The target is the bacterial ferric uptake regulation protein, Fur, a regulator of iron-responsive genes.

Target sequence: MDQKRLEVFQQFAAEKGLKSTRQRDSIVATFLKSDAHLSVEDLHHLVQEVNPKIGYATVYRTLKLLAESGLAVERKFDDGQARYEHLDPEEHHDHLICLDCGEIVEFEDKQIEALQEEVADRLGFHVVSHNLDMYGYCSKCRKERG

The starting minibinder, 77 residues long, has this sequence: QKISEEEIIKAAKELGVPDLKEIKEEGDYYGARFVLYNKDGKPAAFVEPDDDGDKWYISVIDEHGNMLASKELKLIQ

The site on the target includes helical residues Arg24, Glu41, His44 and Gln48, a loop from Lys53 to Gly55, and a helix bearing Tyr56, Ala57, Thr58, Tyr60 and Arg61. The stretch from Asp79 to Ala82 completes it.

All complexes here are modeled, so structures and binding outcomes are predictions, not measurements. Each design is compared with the template, meaning the best binder so far, and replacements always name binder residues.

## Design 1: Ser59Tyr, Gly65Lys, Met67Ile

These replacements fall at strand position 59 and loop positions 65 and 67. The starting binder has no reliable placement on the target, so the old contacts are unknown. After the changes, it is predicted to gain affinity.

Tyr59 rests on target Ala57 and hydrogen-bonds to target Arg61. Lys65 lies against target Tyr56 and bonds to it through its own backbone, while Ile67 packs on target Tyr56 and Tyr60. Covering this nonpolar patch probably helps, though no single replacement can be credited. This becomes the template.

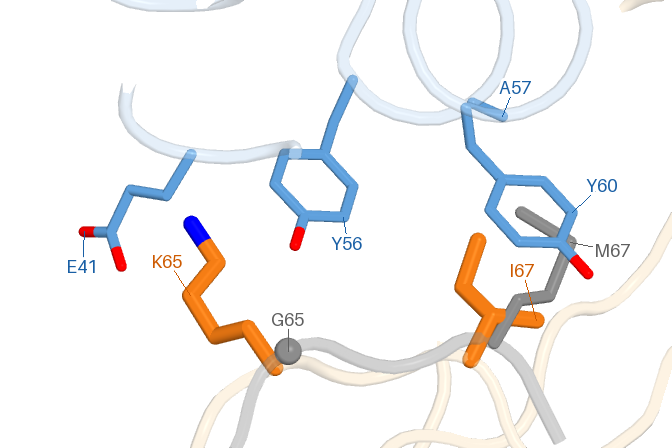
Met67Ile and Gly65Lys near target Glu41, Tyr56, Ala57 and Tyr60, with old side chains gray, new ones orange and target residues blue. Dashes in these pictures mark polar contacts in a single prediction; the text counts only contacts that most of the models share.

## Design 2: Tyr30Lys, Glu48Arg, Asp62Glu

Glu48, on a binder strand, packs on target Gly55 and Ala57 and hydrogen-bonds to the target backbone from Tyr56 to Thr58. In the loops, Tyr30 grazes target His44, Lys53, Gly55 and Tyr56, and Asp62 grazes target Gly80. Introducing these replacements sharply lowers predicted affinity.

No dependable pose remains. Backbone NH groups at the start of a helix favor hydrogen-bond acceptors, so arginine, a donor, may be a mismatch.

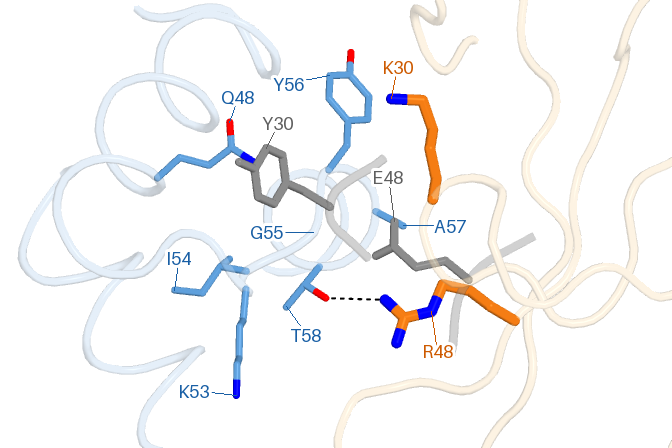
Glu48Arg and Tyr30Lys near target Gln48 and Lys53 through Thr58.

## Design 3: Glu48Trp, Asp50Gln, His64Asn

Glu48 caps that target helix, and loop residue Asp50 brushes target Arg61. His64, also in a loop, bonds to the backbone of target Asp79 and packs on target Gly80. With these replacements, predicted binding suffers.

The binder's placement becomes uncertain. Tryptophan is bulky and lacks an acceptor oxygen, which could spoil the cap, although losing His64 may also matter.

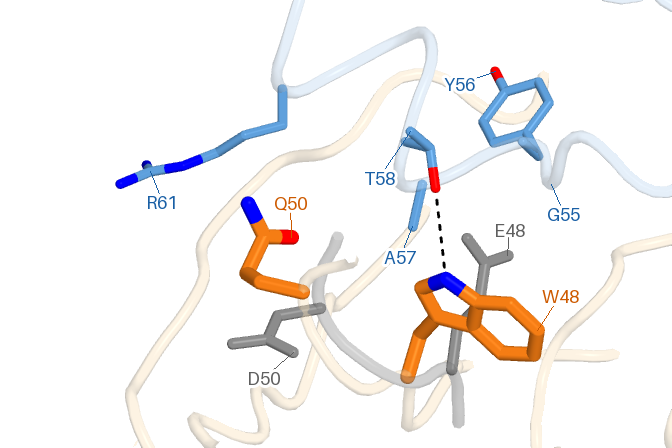
Glu48Trp and Asp50Gln near target Gly55 through Thr58 and Arg61.

## Design 4: Glu48Asn, Asp52Thr, Ile67Leu

Besides the capping Glu48, this changes Asp52, in a loop skimming target Lys19 and Thr21, and Ile67, on target Tyr56 and Tyr60. Should these replacements be made, recognition is expected to deteriorate.

The model finds no convincing pose. Asparagine may be too short to reach the target backbone, and leucine's different branching may fit the tyrosines less well.

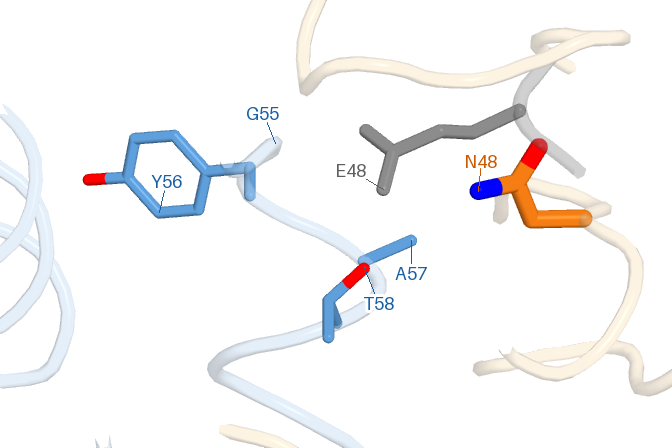
Glu48Asn near target Gly55 through Thr58.

## Design 5: Phe46Val, Glu48Asp, Tyr59His

All three are strand positions touching target Ala57. Phe46 also packs on target Tyr56, Glu48 caps the helix, and Tyr59 bonds to target Arg61. The binder carrying these replacements is predicted to underperform the template.

Its pose is unresolved. Aspartate keeps the charge but shortens the side chain, again suggesting that reach matters, though the other two residues shrink as well.

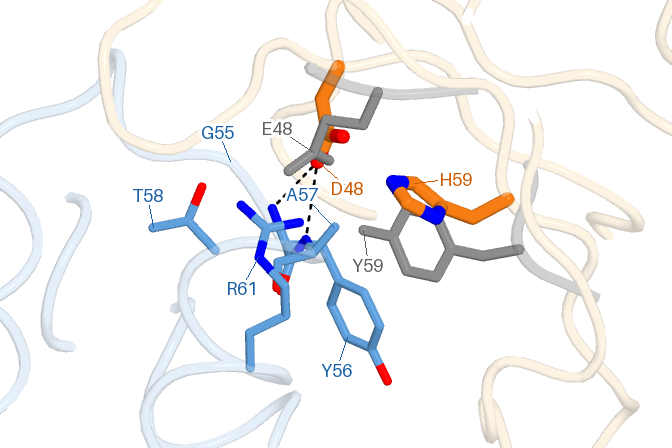
Glu48Asp and Tyr59His near target Gly55 through Thr58 and Arg61.

## Design 6: Ala11Ser

Ala11, in the binder's first helix, makes no lasting target contact. After its replacement, predicted affinity is about level with the template's.

Serine makes no lasting contact either, which probably explains the indifference. Ala11 is retained.

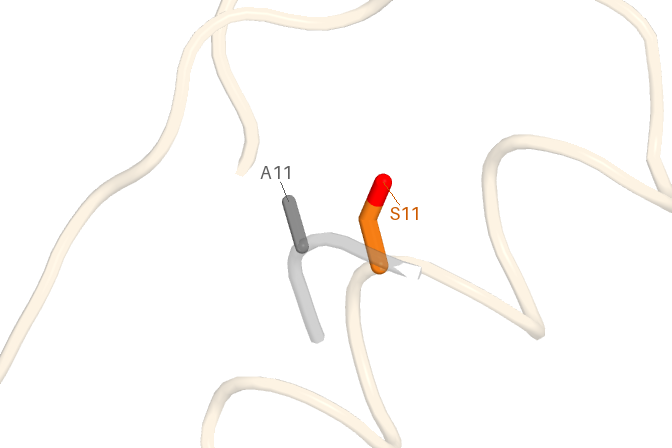
Ala11Ser, with no target residue close enough to draw.

## Design 7: Asp50Gln, Tyr59Gln, Lys65Leu

Asp50 brushes target Arg61, Tyr59 engages target Ala57 and Arg61, and Lys65 holds target Tyr56. Introducing these replacements greatly decreases computed affinity.

No trustworthy pose emerges. Losing the ring at 59 and the lysine at 65 may loosen the hold on the target helix in two places.

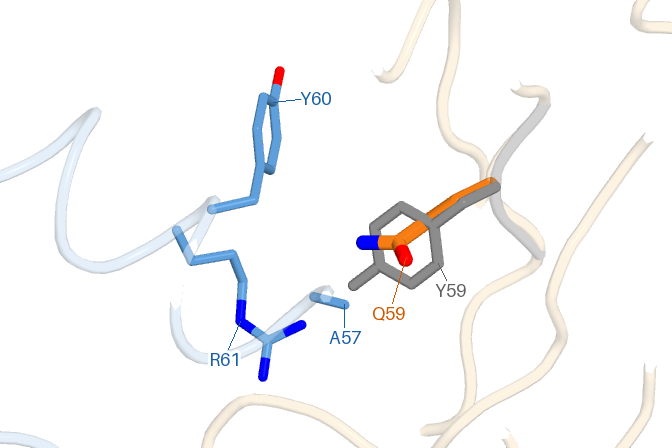
Tyr59Gln, overlaid on the template's pose, near target Ala57, Tyr60 and Arg61.

## Design 8: Phe46Tyr, Glu48Leu, Asp51Ile

Phe46 packs on target Tyr56 and Ala57, Glu48 caps their helix, and loop residue Asp51 forms salt bridges with target Arg24 and Arg61. Here, predicted binding suffers badly.

The binder has no settled position. Leucine and isoleucine can supply neither the cap nor the salt bridges, a plausible cause of the loss.

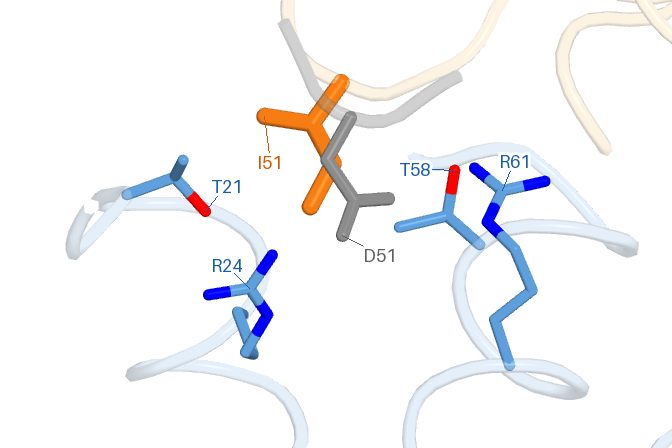
Asp51Ile, overlaid on the template's pose, near target Thr21, Arg24, Thr58 and Arg61.

## Design 9: Asp51Gln, Tyr59Asp, Ile67Leu

Asp51 pairs with the two target arginines, Tyr59 meets target Ala57 and Arg61, and Ile67 covers target Tyr56 and Tyr60. Should all three change, modeled recognition weakens.

Again the pose is uncertain. Neutral glutamine cannot form salt bridges, and an aspartate at 59 apparently does not compensate, perhaps because it offers little packing surface.

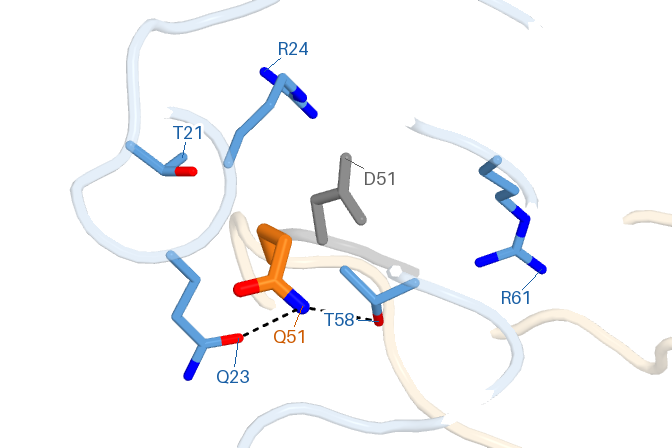
Asp51Gln near target Thr21, Gln23, Arg24, Thr58 and Arg61.

## Design 10: Glu48Gln, Asp50Glu, Asn66His

Glu48 provides the cap, Asp50 lightly touches target Arg61, and loop residue Asn66 bonds to the backbone of target Gly80. This variant is expected to bind less well than the template.

It lacks a reliable pose. Glutamine preserves glutamate's length and an acceptor oxygen, so the cause may lie at 50 or 66.

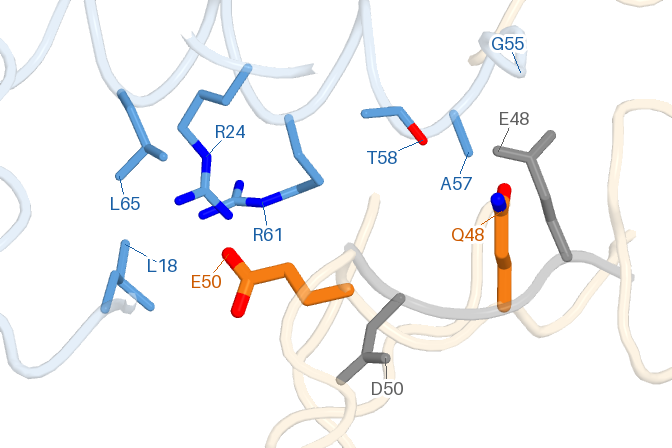
Glu48Gln and Asp50Glu near target Arg24, Gly55, Ala57, Thr58 and Arg61.

## Design 11: Glu48Gln, Pro49Gln, Tyr59His

Next to the capping Glu48, Pro49 grazes target Arg61, while Tyr59 bonds to that arginine and packs on target Ala57. After these replacements, predicted affinity roughly matches the template's.

Binder Gln48 keeps the packing, bonds to the backbone of target Tyr56 and Ala57, and bonds to target Thr58, suggesting that the cap needs no charge. Gln49 has no steady contact, and His59 keeps only Ala57. New packing of Asp51 on target Thr58 and Ile67 on target Ala57 may offset the lost arginine bond. The template stays unchanged.

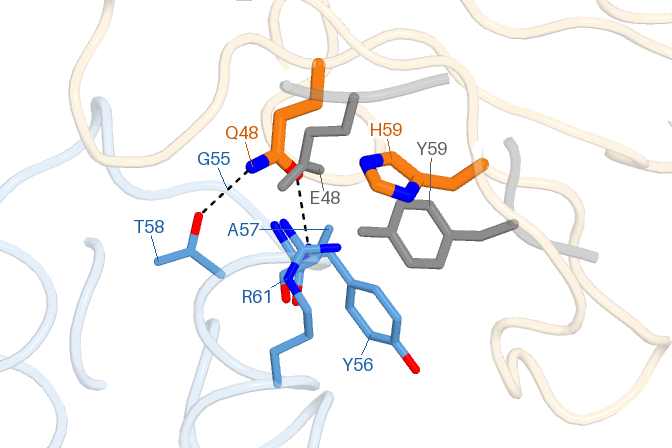
Glu48Gln and Tyr59His near target Gly55 through Thr58 and Arg61.

## Design 12: Tyr29Glu, Phe46Ile, Glu48Gln

Loop residue Tyr29 has no steady target contact, Phe46 lies on target Tyr56 and Ala57, and Glu48 caps the helix. Introducing these replacements increases predicted affinity.

Glu29 skims target His44 and Gln48, Ile46 packs on target Tyr56 alone, and binder Gln48 caps as it does in design 11. The backbone of His64 gains a bond to target Gln81. The binder may sit more snugly, but individual contributions cannot be separated. This becomes the template.

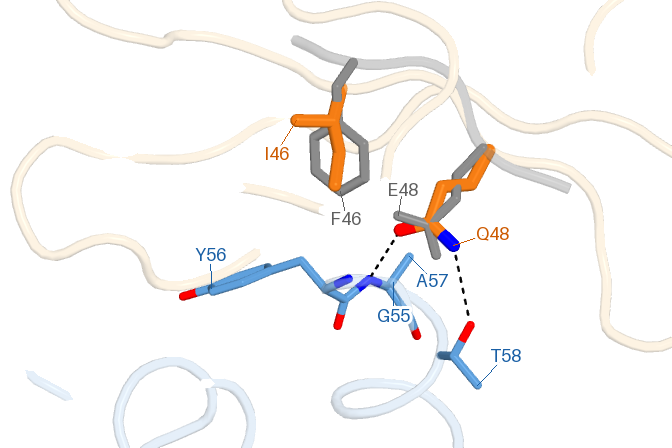
Glu48Gln and Phe46Ile near target Gly55 through Thr58.

## Design 13: Tyr59Phe

Tyr59 now packs on target Ala57 and Tyr60 and bonds to target Arg61. With this one replacement, computed binding suffers severely.

No credible pose survives removal of the hydroxyl, which points to the arginine bond. Yet His59 is tolerated without that bond in design 11, so the requirement may be a ring with some polarity.

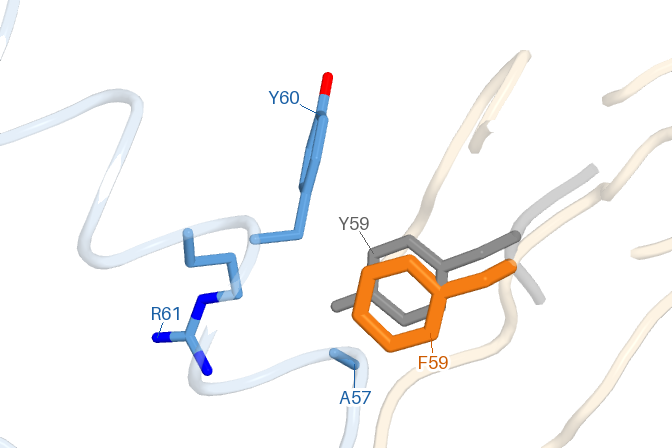
Tyr59Phe near target Ala57, Tyr60 and Arg61.

## Design 14: Pro43Val

Pro43 sits in a binder loop without consistent target contact. Should it become valine, recognition is predicted to improve.

Valine has no consistent contact either, so the interface offers no explanation, though the loop may settle differently. Val43 joins the template.

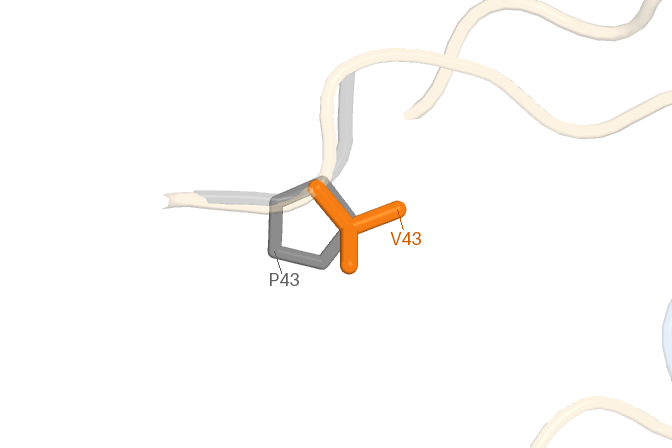
Pro43Val, with no target residue within drawing range.

## Design 15: Ser70Glu

Ser70, on the binder's fifth strand, makes no steady target contact. The binder carrying glutamate here is predicted to underperform the template.

Glu70 also stays clear of the target, leaving the loss unexplained by contacts. Ser70 is kept.

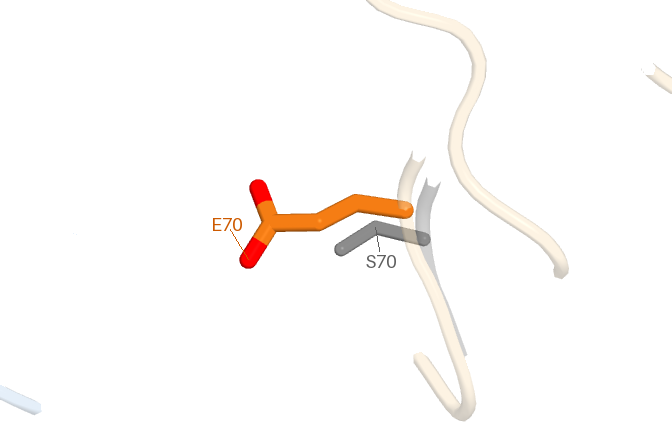
Ser70Glu, with no target residue near enough to show.

## Design 16: Glu26Asp, Asp28Lys, Leu68Val

Loop residues Glu26 and Asp28 and strand residue Leu68 all lack steady target contacts. After their replacement, the binder is expected to gain affinity.

The backbone of Lys28 bonds to target Gln48, and Ile67 adds packing on target Ala57, while Asp26 and Val68 make no lasting contact. A small adjustment in fit may be responsible. All three are carried forward.

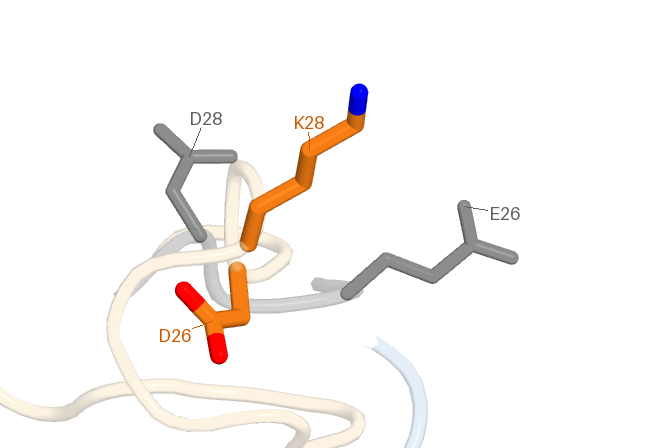
Asp28Lys and Glu26Asp, with no target residue close enough to draw.

## What the target wants

Design 16 is the best overall, with a confidently modeled interface and predicted binding far better than the start's.

Final sequence: QKISEEEIIKAAKELGVPDLKEIKEDGKEYGARFVLYNKDGKVAAIVQPDDDGDKWYIYVIDEHKNIVASKELKLIQ

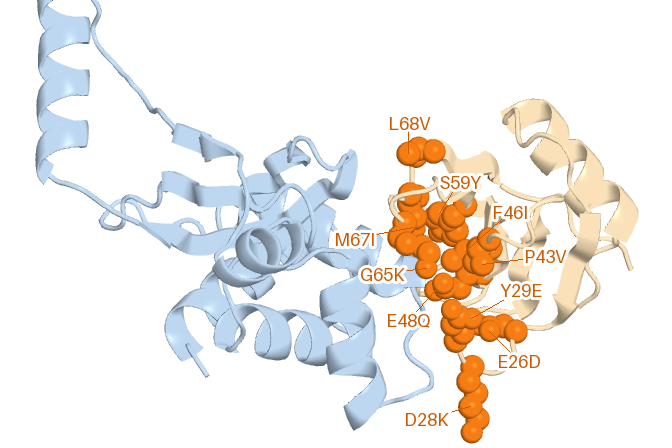
The whole final complex, with the target pale blue, the binder pale orange and side chains that differ from the start as orange spheres.

The predictions favor covering target Tyr56, Ala57 and Tyr60 with aromatic and branched nonpolar side chains, supplied by binder Tyr30, Ile46, Tyr59, Ile61 and Ile67. They favor glutamine or glutamate at binder position 48 to cap the helix, aspartate at 51 between target Arg24 and Arg61, and a polar ring, preferably tyrosine, at 59. At the edges, binder Lys65 forms a salt bridge with target Glu41, His64 and Asn66 hydrogen-bond along target Asp79 to Ala82, and the Lys28 backbone holds target Gln48.

The clearest replacements to avoid are Tyr59Phe and Ser70Glu, each unfavorable on its own. The predictions also discourage short, bulky, nonpolar or positive residues at 48, neutral ones at 51 and leucine at 67, although those appear only alongside other replacements.